Scientist: The target is an ACT domain-containing protein from Actinokineospora.

Target sequence: MTDPGPLRVLVTVDDDGMGRLPDLVADLRAVGLSVDAVLEHVGVVTGSIDPAGVAGVRAVLGVEGIELERSDWGF

Starting antibody Fv, with heavy (HC) and light (LC) chains each numbered sequentially: VH: EVKLLESGGGLVQPGGSQKLSCAASGFTFSKYPMSWVRQAPGKGLEWIGEIKTDGNTTNYTPSLKDKFIISRDNAKNTLYLQMSKVRSEDTALYYCARLVPNGLKYWGQGTTLTVSS VL: DIVMTQAAFSNPVTLGTSASISCRSSKSLELLFGIVVLYWYLQKPGQSPQLLIYQLTKRFSGVPDRFSSSGSGTDFTLRISRVEAEDVGVYYCAQALELPYTFGGGTKLEIK

This is the structural model for those sequences.
Amino acid sequence: MTDPGPLRVLVTVDDDGMGRLPDLVADLRAVGLSVDAVLEHVGVVTGSIDPAGVAGVRAVLGVEGIELERSDWGF
Amino acid sequence: EVKLLESGGGLVQPGGSQKLSCAASGFTFSKYPMSWVRQAPGKGLEWIGEIKTDGNTTNYTPSLKDKFIISRDNAKNTLYLQMSKVRSEDTALYYCARLVPNGLKYWGQGTTLTVSS
Amino acid sequence: DIVMTQAAFSNPVTLGTSASISCRSSKSLELLFGIVVLYWYLQKPGQSPQLLIYQLTKRFSGVPDRFSSSGSGTDFTLRISRVEAEDVGVYYCAQALELPYTFGGGTKLEIK
């Protein structure tokens, strides 16, 4: 079976993360997130990551959570 | 605790200039984008603009861009709003506000600019 | 610019009953993953605005659970169950999807 490829994800940031946002984005890249956009007013970082890296994202200081993009909502 | 205190309001003649200040304490000011929002008497809230942490990147409501200049002094923990060629419709209560995730949580008490006729 | 539209007044309510406040946007506020970039603010008499709701449905810390918000990408409703005297004020919806960030005109909650 072919590699399923990276997951598109949305990372939510808490207030402490906002105060270190450049470092937080760098930490996200270090755990394998390919960053597409940093949406400061929404408090989110969008991008893609290999499934194995998802746990690493949750461990980054200032990350509130991570959500995966789905092609078929409601499954 | 986060505190924001606006000052510099008062009475200004039409066509005049005014500079408002917002003193910040209780957080690392240099790490957060800041916004100005105004509220004309009896009216709703209008976002004026924002300035990023680098002190050089600004965004404005387009109709206000040529009249208002937002700046910041990170060493003094102070946000500024320079207004020029003020008109009667610029009479308002001016708030500074700090961004948190998903909104403007921290607001000052505002300072009133009154443009006399 | 995204226009946020609100009626200036709600129907007056009796203390302890429910109130609803409507807001409409001129463009969908839906972002990726079904996130809707809509905010609700309350401005009590003589006070600065305070953030109540973000991302359409999420209550900010310390906001009572009698405040709830729902809607689609363009039509939104803030509901206040068991209205208390402290809930009096003007409620603003706002969007931060696109520059310039914009507020609705505000809806005044009135008690009978």

Colleague: Every structure and outcome here is a computed prediction, not a measurement.

Scientist: The first variant swaps V to A at position 100 in HC CDR-H3 and I to L at position 35 in LC CDR-L1. The old residues touch target D15 and L10, respectively. What happens?

Colleague: Computed binding goes up, making this the current lead. HC A100 only grazes target D15, M18 and H41, while LC L35 stays against L10. Less bulk in CDR-H3 may ease the fit, but either swap could be responsible.

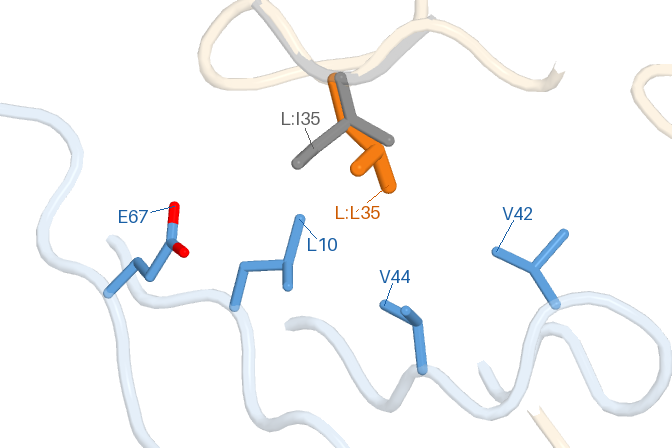
I to L at LC position 35 near target L10, V42, V44 and E67, with the old side chain gray, the new one orange and target residues blue. Here and below, any dashes link polar atoms that lie close in one sampled model; the text goes by what most predictions agree on, which may be fewer bonds.

Scientist: What about R to N at HC position 98? The arginine forms a salt bridge with target D15.

Colleague: Computed binding holds about level, so the current lead stays. That bridge disappears, but HC K31 forms one with target D16, and HC Y32 shifts its hydrogen bonding at D15. These adjustments may compensate.

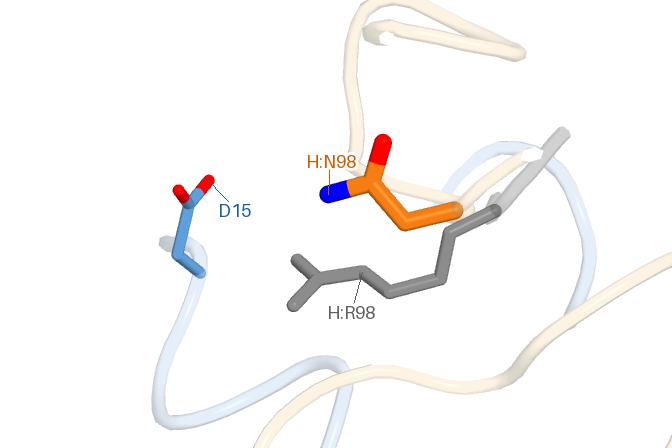
R to N at HC position 98, with target D15.

Scientist: Next come Y to R at HC position 106 and Y to S at LC framework position 54. These tyrosines just brush target D15 and E64, respectively.

Colleague: Together they bring computed binding down. Neither replacement holds a contact, HC P33 loses target E40, and HC L99 loses M18 and E40. One or both rings may support the neighboring loops.

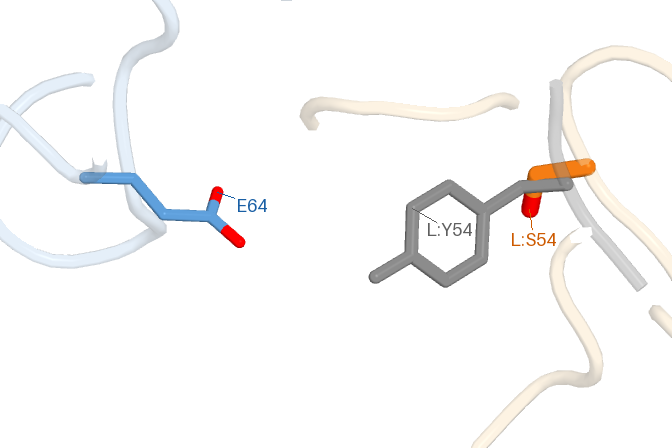
Y to S at LC position 54, with target E64.

Scientist: HC P101, in CDR-H3, nestles against target V13, D14, D15 and M18. Suppose we swap P to V at position 101, plus L to I at LC position 35, beside target L10?

Colleague: Computed binding goes down. LC I35 keeps L10. HC V101 adds a backbone hydrogen bond with target G43 but leaves D15, and HC L99 loses M18. Proline's rigidity may matter, though undoing the earlier LC swap could also contribute.

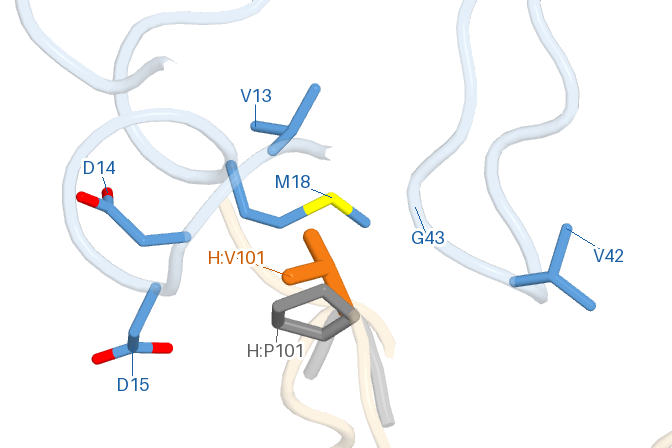
P to V at HC position 101, with target V13, D14, D15, M18 and G43.

Scientist: And P to K at HC position 101 alone, from that same spot against target V13, D14, D15 and M18?

Colleague: Down goes computed binding. The lysine reaches target E64 for a salt bridge but abandons the proline's contacts. A flexible charged chain seems a poor substitute for a compact ring here.

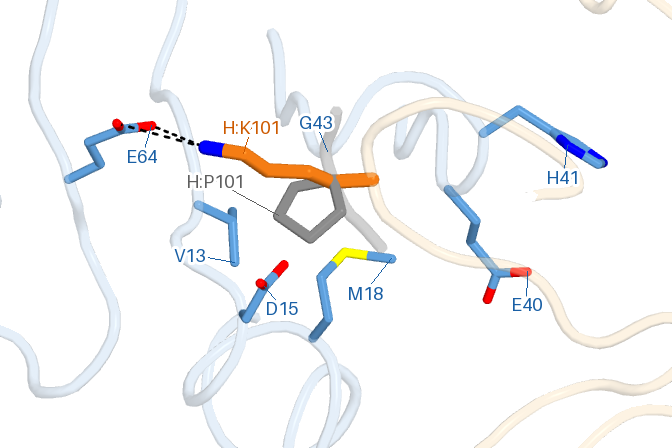
P to K at HC position 101, with target V13, D15, M18 and E64.

Scientist: Take K to F at position 31 and L to I at position 99, both in HC. The lysine lies against target G19, and the leucine spans M18, E40 and H41.

Colleague: This pair sends computed binding down. HC F31 still meets G19, but HC I99 keeps only H41. Isoleucine branches closer to the backbone and may lack leucine's reach, although the two swaps can't be separated.

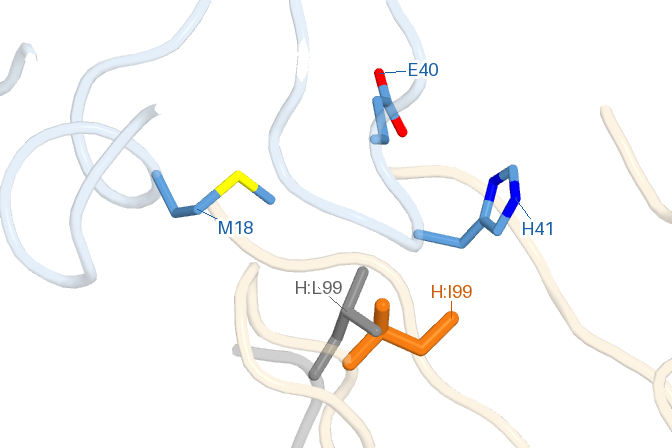
L to I at HC position 99, with target M18, E40 and H41.

Scientist: How about K to I at HC position 31, next to target G19, with A to L at LC position 96, where CDR-L3 touches target H41?

Colleague: Computed binding goes down here. HC I31 retains G19, the LC L96 backbone hydrogen-bonds to H41, and LC Q55 gains a hydrogen bond to the target V42 backbone. The contacts don't explain the drop.

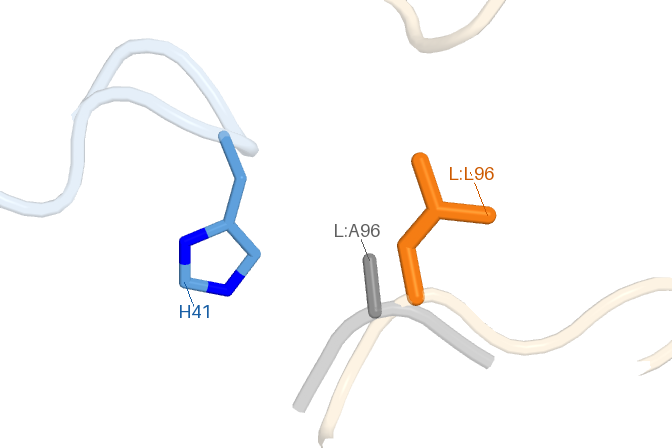
A to L at LC position 96, with target H41.

Scientist: In HC, consider K to W at position 52 and L to S at position 99. The CDR-H2 lysine pairs with target E40, and the leucine touches M18, E40 and H41.

Colleague: The result is lower computed binding. HC W52 covers the leucine's former partners but cannot form the salt bridge. HC S99 loses touch, and HC Y32 lets go of target D15, M18 and G19. Added bulk apparently doesn't repay those losses.

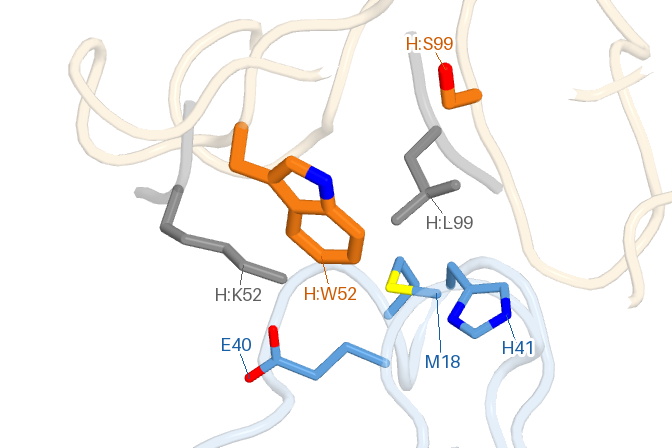
K to W at HC position 52 and L to S at HC position 99, with target M18, E40 and H41.

Scientist: In LC, what follows from L to R at position 31 and A to N at position 96? The originals rest on target L39 and H41, respectively.

Colleague: Computed binding goes down sharply, and the antibody can no longer be placed reliably on the target. Both swaps put polar groups at nonpolar side-chain positions, a plausible cost, but there are no trustworthy contacts to inspect.

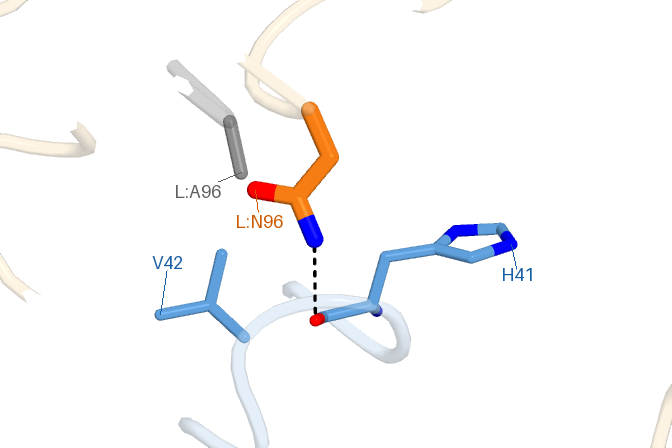
A to N at LC position 96, with target H41 and V42.

Scientist: Now Y to P at HC position 32 and F to L at LC position 33. The tyrosine hydrogen-bonds to the target D15 backbone and touches M18 and G19. The phenylalanine lies across target R8 to L10 and E67 to E69.

Colleague: With these, computed binding goes down. HC P32 makes no lasting contact, and LC L33 gives up E67 and L68. Broad aromatic rings probably cover these surfaces better, though each swap's share is unclear.

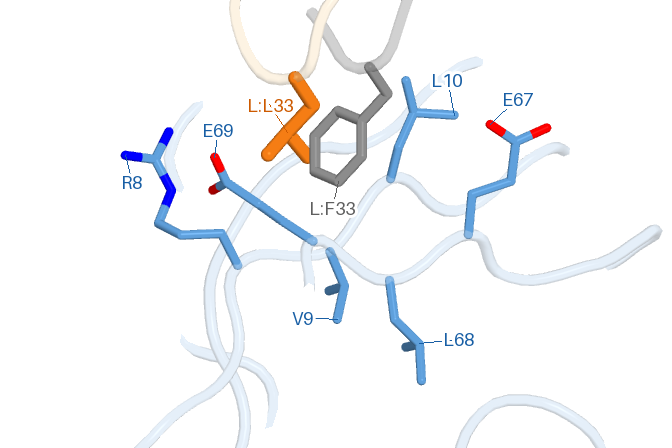
F to L at LC position 33, with target R8, V9, L10, E67, L68 and E69.

Scientist: What does Y to F at LC position 101 do? That CDR-L3 ring leans on target H41.

Colleague: It takes computed binding up, and this variant becomes the current lead. The ring stays against H41, which gains a hydrogen bond from HC E50 and contact with LC L99. LC Q55 also bonds to the target V42 backbone. Removing the hydroxyl may let the histidine settle better among its neighbors.

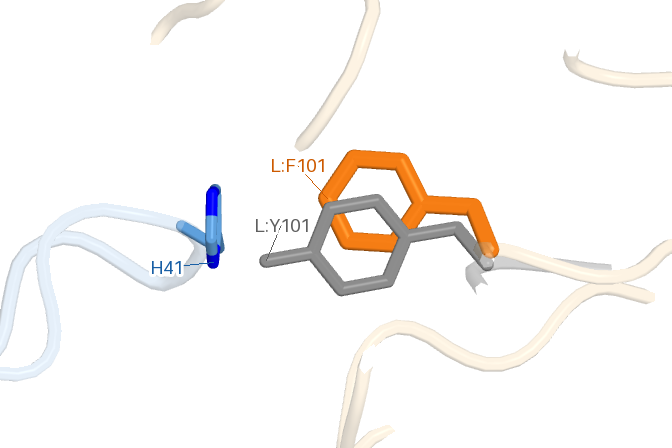
Y to F at LC position 101, with target H41.

Scientist: And P to F at HC position 33, in CDR-H1? The proline only skims target E40.

Colleague: Computed binding goes up, so the current lead takes this swap too. HC F33 presses against both E40 and H41, while HC L99 gives up E40 and LC Q55 loses its bond to V42. The larger ring likely fills space that proline leaves open.

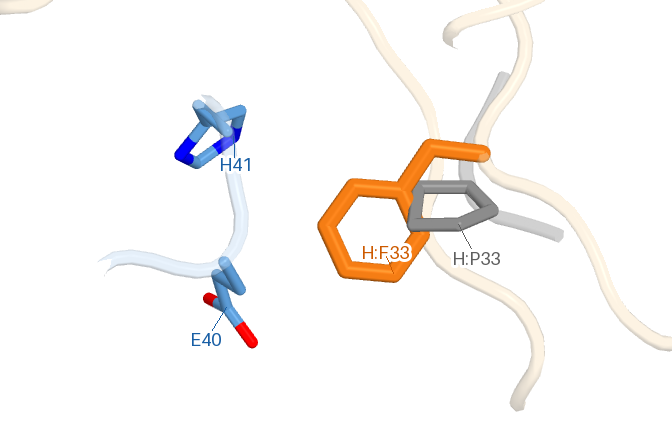
P to F at HC position 33, with target E40 and H41.

Scientist: Try P to R at HC position 101, against target V13, D14, D15 and M18, with L to I at LC position 99, against target H41.

Colleague: That moves computed binding down. HC R101 forms a salt bridge with target E64 but loses D15, and LC I99 hardly reaches H41. Either could hurt. Every proline replacement at this position loses D15, suggesting the ring's fit matters.

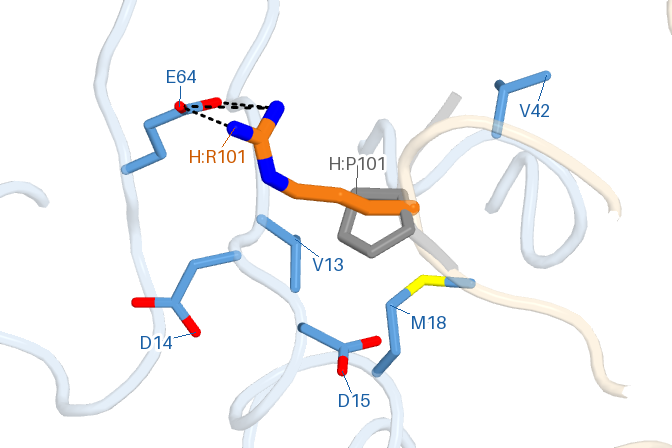
P to R at HC position 101, with target V13, D14, D15, M18 and E64.

Scientist: What about N to E at HC position 102 and E to V at LC position 30? Neither old residue touches the target consistently in the current lead.

Colleague: Computed binding goes up, and both swaps join the current lead. The replacements make no consistent contact either, so contacts offer no explanation. Loop shape or charge placement might be involved.

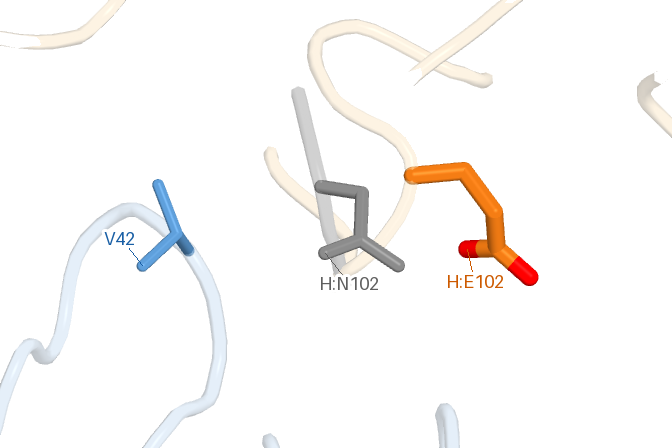
N to E at HC position 102, with target V42.

Scientist: Then Y to G at HC position 32 and F to N at LC position 33? The tyrosine holds target D15, M18 and G19, and the phenylalanine covers R8 to L10, T46, L68 and E69.

Colleague: For this variant, computed binding goes down. HC G32 loses those contacts, and LC N33 retains only L10 and E69. As with the earlier pair at these positions, lost aromatic surface is the likely cause.

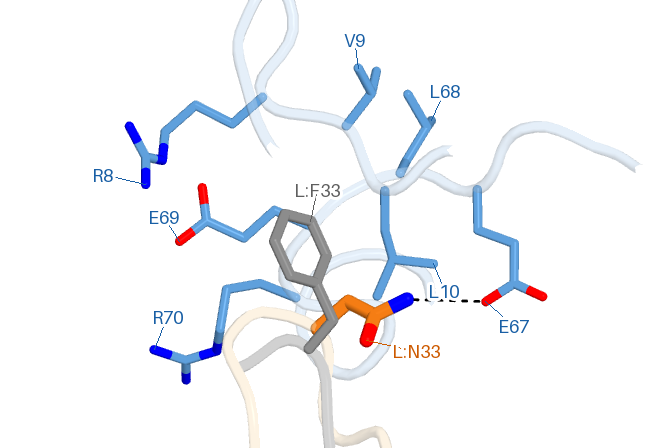
F to N at LC position 33, with target R8, V9, L10, L68 and E69.

Scientist: Which design comes out best overall?

Colleague: The current lead, carrying HC F33, A100 and E102 with LC V30, L35 and F101. Its computed binding is far above the start's, and its interface is confidently predicted.

Its sequence is: VH: EVKLLESGGGLVQPGGSQKLSCAASGFTFSKYFMSWVRQAPGKGLEWIGEIKTDGNTTNYTPSLKDKFIISRDNAKNTLYLQMSKVRSEDTALYYCARLAPEGLKYWGQGTTLTVSS VL: DIVMTQAAFSNPVTLGTSASISCRSSKSLVLLFGLVVLYWYLQKPGQSPQLLIYQLTKRFSGVPDRFSSSGSGTDFTLRISRVEAEDVGVYYCAQALELPFTFGGGTKLEIK

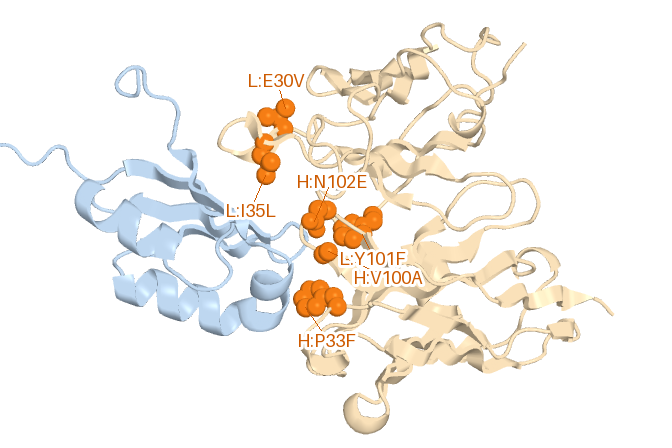
The final complex, with the target pale blue, the binder pale orange and side chains that differ from the start as orange spheres.

Scientist: So what does this target want from a binder?

Colleague: The predictions favor surrounding target H41 with nonpolar side chains, phenylalanine at HC 33 and LC 101 and leucine at position 99 of both chains, plus a hydrogen bond from HC E50. They favor compact HC P101 against target V13, D14, D15 and M18. With less certainty, since the evidence comes from paired swaps, they favor HC Y32 at the D15 backbone, LC F33 across the strand bearing L10, HC K52 opposite E40, and LC L31 against L39. The HC R98 salt bridge looks replaceable.

They argue against shrinking those aromatic rings, putting isoleucine at either position 99, making LC 31 and 96 polar together, or trading HC P101 for a salt bridge to target E64.